Interviewer: The target is the DUF1289 domain-containing protein from Halomonas kenyensis.

Target sequence: MCSRIASPCVGLCSTTLGDPVCRGCQRTDEEITAWPGLSVRQRENRMAELDSLRVRVAGRFLRVVDEARLEEQMRRHRIRYRADQPALSRAVELLRVGRDRIREIGHYGLEPAAGAAGYSAAELHARMSEQLLEEASARRCNLHRDLSSSGCSRS

Starting nanobody, numbered sequentially along the chain: QVQLVESGGGLVRPGGSLRLSCAASGSIDDFHTMGWYRQAPGKQRELVARIFLFGSIDYADSVKGRFTISRDNAKNAVYLQMNSLKPEDTAVYYCNAEDEDEPGVQYWGQGTQVTVSS

Here is the predicted structure of the unmutated complex.
Amino acid sequence: MCSRIASPCVGLCSTTLGDPVCRGCQRTDEEITAWPGLSVRQRENRMAELDSLRVRVAGRFLRVVDEARLEEQMRRHRIRYRADQPALSRAVELLRVGRDRIREIGHYGLEPAAGAAGYSAAELHARMSEQLLEEASARRCNLHRDLSSSGCSRS
Amino acid sequence: QVQLVESGGGLVRPGGSLRLSCAASGSIDDFHTMGWYRQAPGKQRELVARIFLFGSIDYADSVKGRFTISRDNAKNAVYLQMNSLKPEDTAVYYCNAEDEDEPGVQYWGQGTQVTVSS
Repeated sequence: MCSRIASPCVGLCSTTLGDPVCRGCQRTDEEITAWPGLSVRQRENRMAELDSLRVRVAGRFLRVVDEARLEEQMRRHRIRYRADQPALSRAVELLRVGRDRIREIGHYGLEPAAGAAGYSAAELHARMSEQLLEEASARRCNLHRDLSSSGCSRS
Repeated sequence: QVQLVESGGGLVRPGGSLRLSCAASGSIDDFHTMGWYRQAPGKQRELVARIFLFGSIDYADSVKGRFTISRDNAKNAVYLQMNSLKPEDTAVYYCNAEDEDEPGVQYWGQGTQVTVSS
């Protein structure tokens, strides 16, 4: 039986369209290319970084009020998630998949955060996606700084 | 109470097409799945196609490439485009929906006859 390399991939990578970070999994283009060659420890560290980024951003828009319910609904909808993935990181993927179809996020164990009341699932996902892109781009810049002494351009 | 109202059945020649429609009435709930089962005389009811709220689709192997399911979530409606019909597709077709909020809770239509005969 072949072993599987753990990854946060969600099936479609926007870096193949030229994006420097993937809008779906938040990895940089360089991380995606290098991923199969990373050590287990390196992959675990990168997975933790990506989960932390997602939790931070999603927490601005969502509260997870029932983790078991969220997990149950993700299984019913055949949405892939990792056993060690934090609930708010899972909720990012739920909204990505269901944004145009969810009418009541409460059916999924979620509530809007205080500043996000009244937004549709699509509006929540759009705003969350914008901030995920910003955070992933800043992370890409920091990774380049660690590999070189130059700063990243602001834009 | 949720009611599923089916339409579009009928008699067609082999190679023909039909479009089945099913709409939920009396409900504002989301459905986890909406779809179609069929039962021919003397056979067990079998899944034909179902579409999940988020867009995943299951087809029976016998209908893949010939049937296309779609749903209109705003209307709580589901449609089955049946092309290249064969005599083996002759059956009563039943609309089915499963509740999004309450796993395992299902609703059934009364069935519509599809007959494929020369």

Designer: All structures and outcomes here are model predictions, so experiments might show something different.

Interviewer: Does the first candidate, H32L/P103A, gain or lose predicted affinity?

Designer: It gains, and becomes the running best. In CDR1, leucine gives up histidine's hydrogen bonds to target Arg76 and His77 but still packs against both. In CDR3, alanine rests on Arg76 as proline did. Nonpolar contact may be enough here, though neither change can be credited separately.

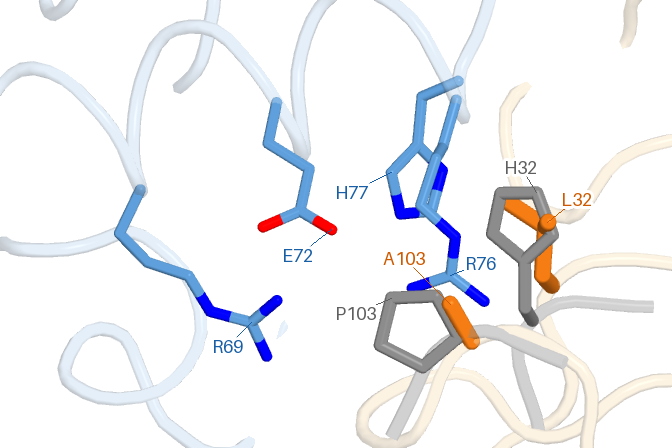
H32L/P103A near target Arg69, Glu72, Arg76 and His77, with old side chains gray, new ones orange and target residues blue. The close-ups each come from a single predicted structure, whose polar contacts are dashed; the text counts only contacts that most of the models share.

Interviewer: Is predicted binding better after D99F, in CDR3?

Designer: No, it's worse. Phenylalanine keeps the backbone hydrogen bond to target Arg76, but neighboring Glu100 loses its bonds to target Gln73 and His107, while gaining one to His77. The bulky ring may unsettle the loop.

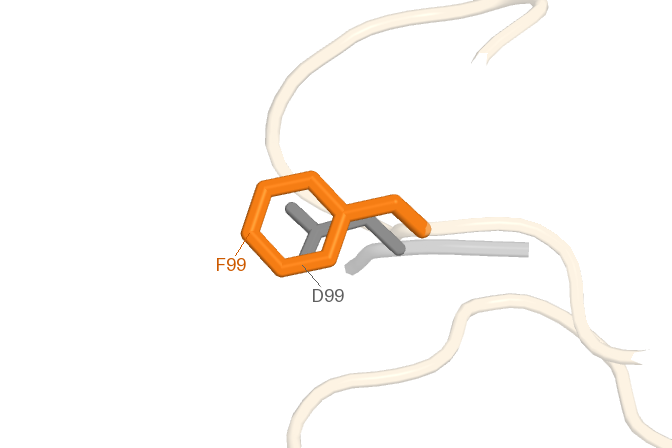
D99F, with no target residue close enough to be drawn.

Interviewer: What is the net effect of D30Q/F52D?

Designer: A large predicted loss, with no reliable binding pose. Asp30 in CDR1 had a salt bridge to target Arg103, and Phe52 in CDR2 lay against target Arg78. Removing either the charge or the ring could be responsible.

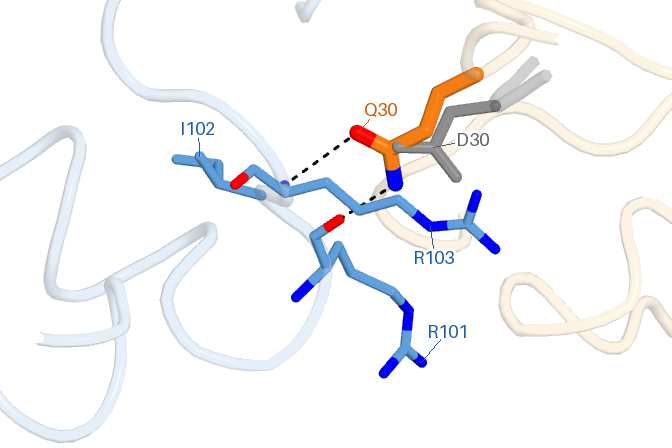
D30Q beside target Arg101, Ile102 and Arg103.

Interviewer: Consider E102Y, in CDR3. Does it raise, lower or preserve binding?

Designer: It's predicted to preserve it, so the running best stands. Both glutamate and tyrosine only graze target Arg76, which suggests this side chain has little to do.

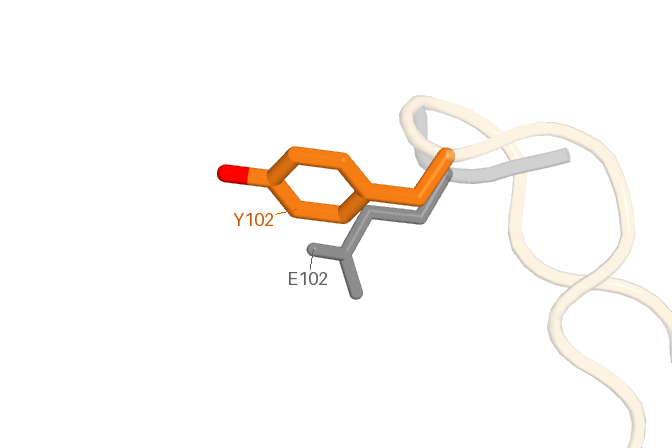
E102Y, with no target residue near enough to show.

Interviewer: Does E100F gain or lose affinity against the running best?

Designer: It gains predicted affinity and is carried forward. This CDR3 glutamate hydrogen-bonded to target His107 and Tyr108. Phenylalanine instead packs against target His77, Arg101 and Ile102, while its backbone bonds to Arg76, His77 and Tyr108. The pose shifts, and the binder's Asp101 gains backbone bonds to target Gln73 and Arg76. The ring probably suits the nonpolar surface offered by isoleucine and the arginine's stem.

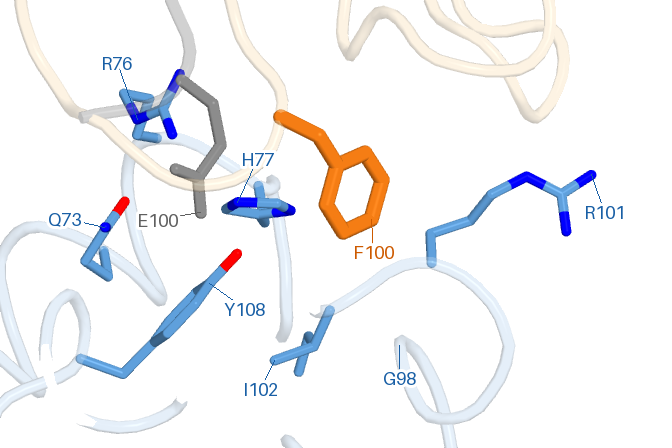
E100F among target Gln73, Arg76, His77, Gly98, Arg101, Ile102 and Tyr108.

Interviewer: Is binding better after D99E?

Designer: No, it's predicted to be far worse, and no dependable pose emerges. Aspartate held target Arg76 through its backbone, which glutamate could also do, so the contacts don't explain this. With both phenylalanine and glutamate faring worse, the loop may need aspartate's short side chain.

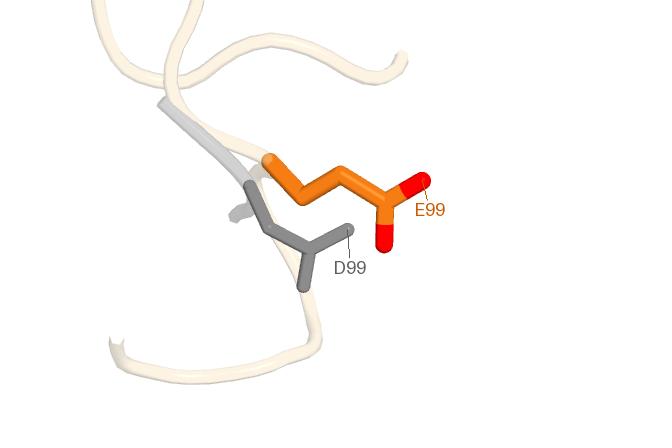
D99E laid onto the earlier design's pose, with no target residue close enough to draw.

Interviewer: What is the net effect of D29E/D101L?

Designer: A large loss in modelled binding. In CDR1, Asp29 had a backbone bond to target Arg101, whereas glutamate only brushes Arg103 and His107. In CDR3, Asp101 hydrogen-bonded to target Tyr108 and the backbone of Arg103 and Glu104. Leucine cannot do that, and just packs on His107 in a shifted pose. Losing that network is a plausible cause, though the changes aren't separated.

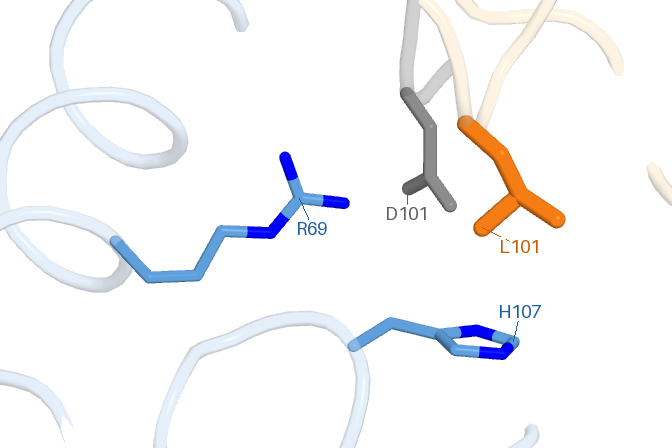
D101L near target Arg69 and His107, with the old binder laid onto the new pose.

Interviewer: Does L53V, in CDR2, raise, lower or preserve binding?

Designer: It raises predicted binding, giving a new running best. Valine packs on target Arg101 just as leucine did, and the binder's Asp29 gains a salt bridge to that arginine. The gain may come from this indirect effect.

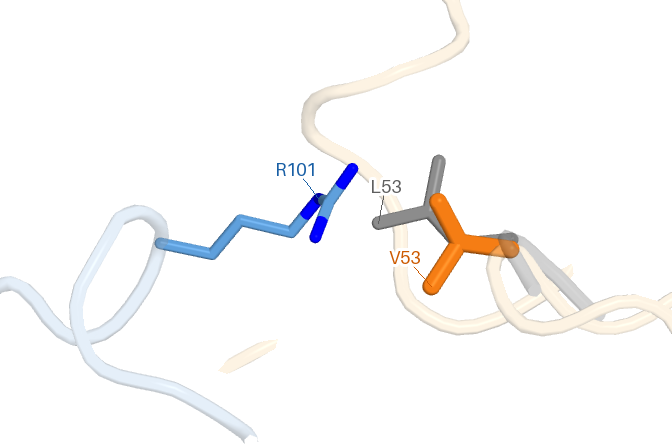
L53V against target Arg101.

Interviewer: Does F54W, next along CDR2, gain or lose affinity?

Designer: Neither; predicted affinity is about the same, and Phe54 stays. Tryptophan keeps the packing on target Val97, adds packing on His77 and hydrogen-bonds to that residue's backbone. A larger ring seems to fit, but the added contacts bring no clear benefit.

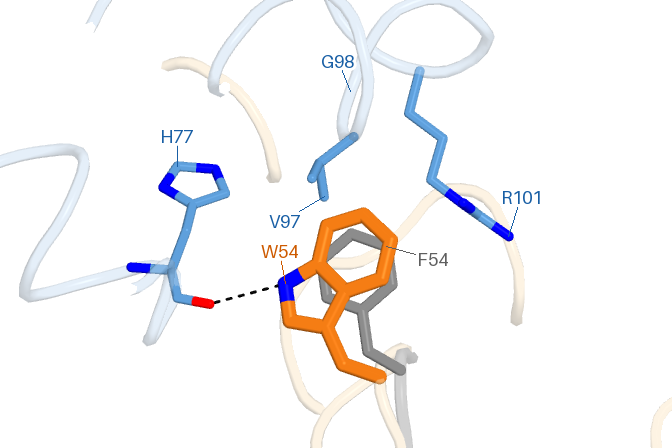
F54W beside target His77, Val97, Gly98 and Arg101.

Interviewer: Is binding better after A103G?

Designer: No, the prediction is far worse. Alanine packed on target Arg76, which glycine hardly reaches. The binder's Asp99 and Phe100 also lose their backbone bonds to Arg76, and Asp29 loses its salt bridge. Removing the methyl group probably costs both contact and loop rigidity.

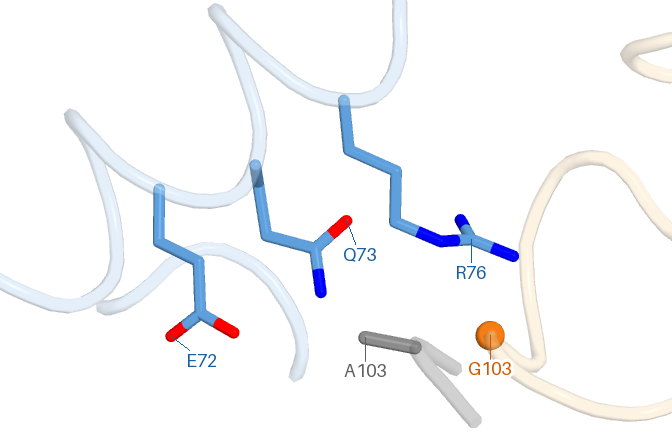
A103G near target Glu72, Gln73 and Arg76.

Interviewer: What is the net effect of F54V?

Designer: A large predicted loss. Phenylalanine packed against target Val97, while valine only skims Val97, His77 and Arg78. The salt bridge from the binder's Asp29 to target Arg101 also goes. Valine is hydrophobic, but apparently too short to do the ring's job.

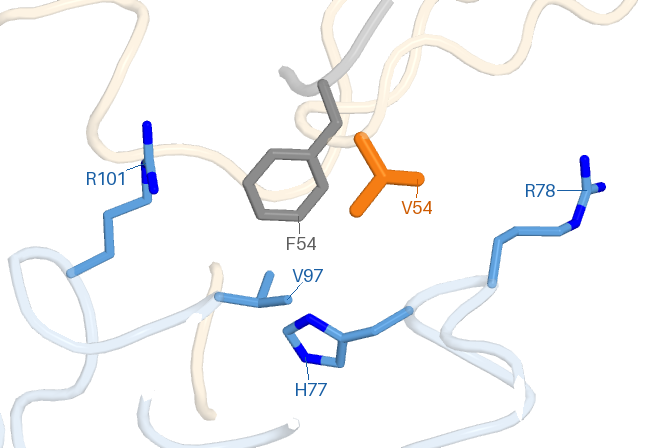
F54V near target His77, Arg78, Val97 and Arg101.

Interviewer: Consider R50D/F54I. Does it raise, lower or preserve binding?

Designer: It lowers computed binding. Replacing Arg50 in CDR2 removes a positive charge close to target Arg78, which might seem helpful, but aspartate finds no lasting contact. Isoleucine also lets go of target Val97. That fits a preference for a ring at position 54, although either change could contribute.

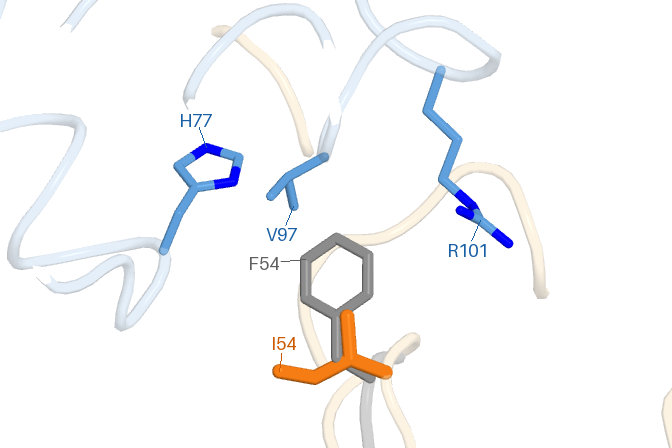
F54I near target His77, Val97 and Arg101.

Interviewer: Does L32I/D101N gain or lose affinity?

Designer: It loses a great deal of predicted affinity, and no pose is trustworthy. Leu32 packed on target Arg76 and His77, and Asp101 bonded to the target backbone at Arg103 and Glu104. Isoleucine branches closer to the main chain, while asparagine lacks the charge and replaces an acceptor with a donor. Either could spoil a close fit.

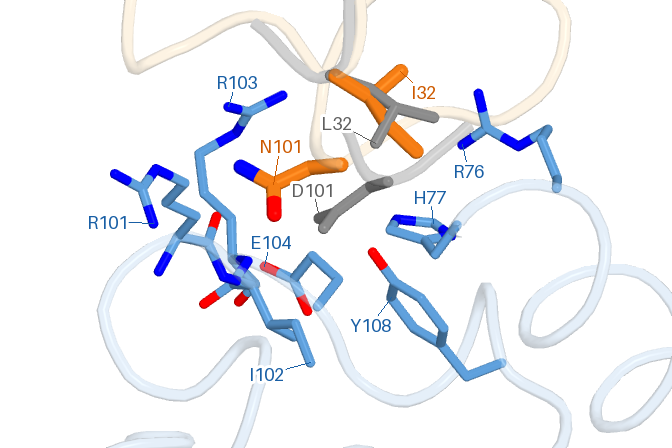
L32I/D101N laid onto the earlier design's pose, near target Arg76, His77, Arg103, Glu104 and Tyr108.

Interviewer: Is binding better after F100N?

Designer: No, it's modelled as worse. Asparagine hydrogen-bonds to target His77 and Tyr108, but gives up the ring's packing on His77, Gly98, Arg101 and Ile102. The binder's Asp101 also loses its backbone bonds to target Gln73 and Arg76. As with glutamate here, polar bonds seem a poor substitute for packing.

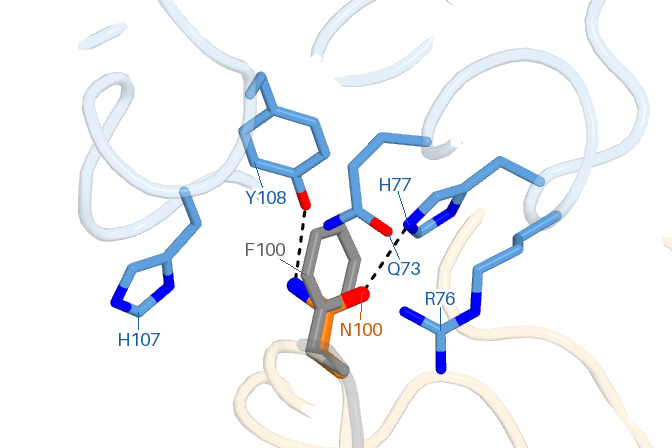
F100N near target Gln73, Arg76, His77, His107 and Tyr108, with the old binder laid onto the new pose.

Interviewer: What is the net effect of E102R?

Designer: Essentially none is predicted, so Glu102 stays. In the current pose glutamate lies against target His107, and arginine does likewise. With tyrosine and now a reversed charge tolerated, this position appears permissive.

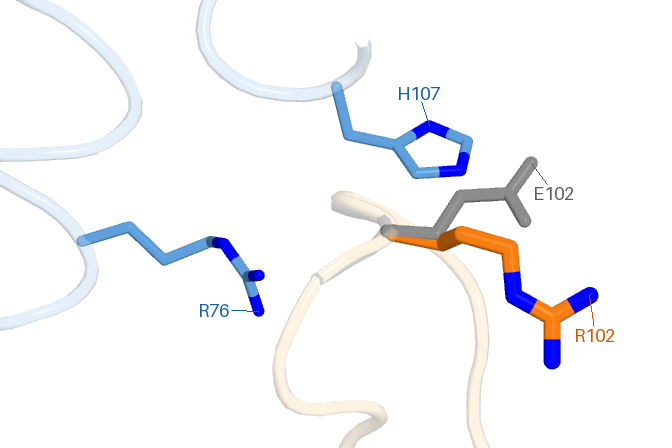
E102R near target Arg76 and His107.

Interviewer: Does L32H/F54W raise, lower or preserve binding?

Designer: It sharply lowers predicted binding. Histidine packs on target Arg76 and His77 like leucine, without recovering its original hydrogen bonds. Tryptophan keeps target Val97, adds Arg101 and bonds to the His77 backbone. Elsewhere, the binder's Asp29 loses its salt bridge and Asp101 its backbone bond to target Arg76. Since F54W alone is neutral, suspicion falls on histidine, by itself or combined with tryptophan.

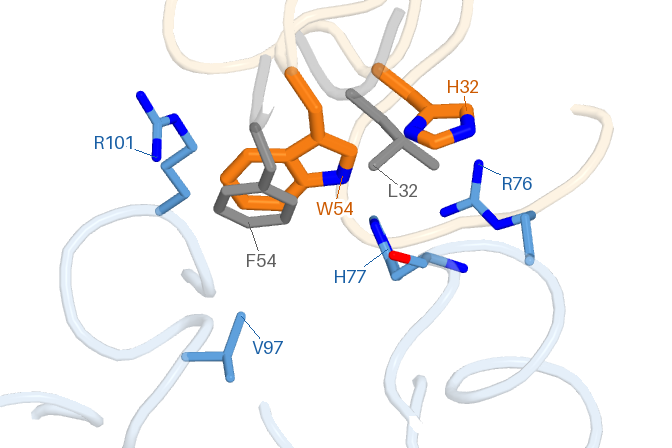
L32H/F54W near target Arg76, His77, Val97 and Arg101.

Interviewer: Does D101M gain or lose affinity?

Designer: It loses heavily in the prediction, leaving no credible pose. Methionine cannot reproduce aspartate's hydrogen bonds to target Tyr108 and the backbone of Arg103 and Glu104. This change comes alone, so it shows directly that the position matters, probably because a compact carboxylate suits those donors.

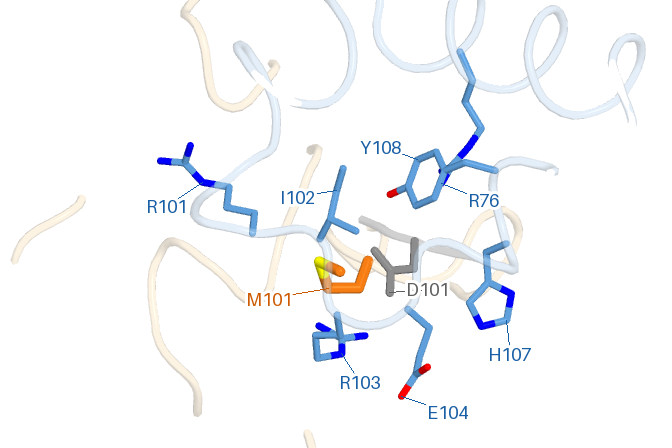
D101M laid onto the earlier design's pose, near target Ile102, Arg103, Glu104, His107 and Tyr108.

Interviewer: Is binding better after V53W?

Designer: Not better; it's predicted to be about the same, and valine stays. Tryptophan keeps the packing on target Arg101 and reaches Val97, but the binder's Asp29 loses its backbone bond to Arg101, and Glu98 its salt bridge to target Arg76. These may offset each other. Since valine and tryptophan both do well, size alone doesn't explain the gain over leucine.

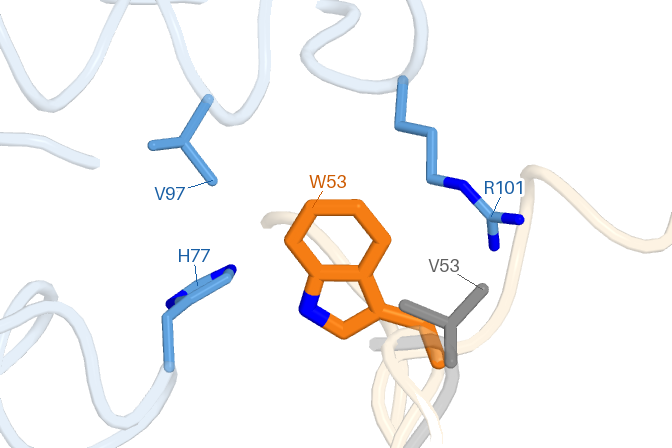
V53W beside target His77, Val97 and Arg101.

Interviewer: Which design is best overall?

Designer: The one carrying H32L/L53V/E100F/P103A, which has a confidently modelled interface and is predicted to bind far better than the start.

Final sequence: QVQLVESGGGLVRPGGSLRLSCAASGSIDDFLTMGWYRQAPGKQRELVARIFVFGSIDYADSVKGRFTISRDNAKNAVYLQMNSLKPEDTAVYYCNAEDFDEAGVQYWGQGTQVTVSS

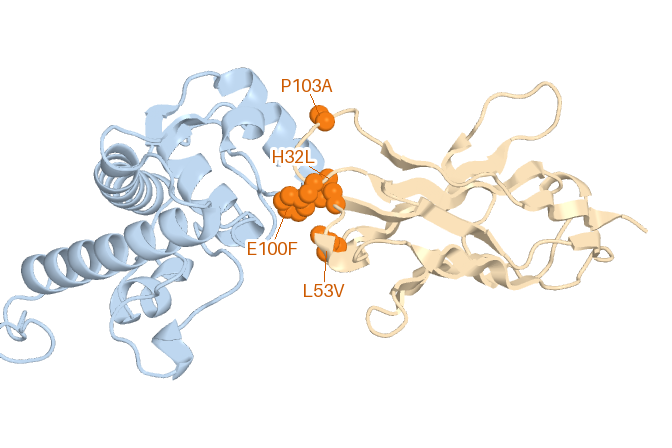
The whole final complex, with the target pale blue, the binder pale orange and side chains that differ from the start as orange spheres.

Interviewer: What does this target want from a binder?

Designer: The predictions favor a CDR3 that pairs a ring with a short acid. Phe100 packs among target His77, Gly98, Arg101 and Ile102, while Asp101 bonds to Tyr108 and the backbone of Arg103 and Glu104. The loop's own backbone holds target Arg76, supported by Ala103. Aspartate is also favored at binder position 99, where it forms a salt bridge with target Arg103 in the final design.

Outside CDR3, they favor Leu32 against target Arg76 and His77, an aromatic residue at 54 against Val97, and valine or tryptophan at 53 against Arg101. The binder's Asp29, Asp58 and Glu98 pair with target Arg101, Arg78 and Arg76, though none is changed on its own. Binder position 102 tolerates varied chemistry.

They argue against replacing the binder's Asp99 or Asp101, putting polar residues at 100, shrinking 54 to a branched aliphatic residue, or placing glycine at 103. Extra hydrogen bonds, or matching charge alone, are not expected to make up for a poorer fit.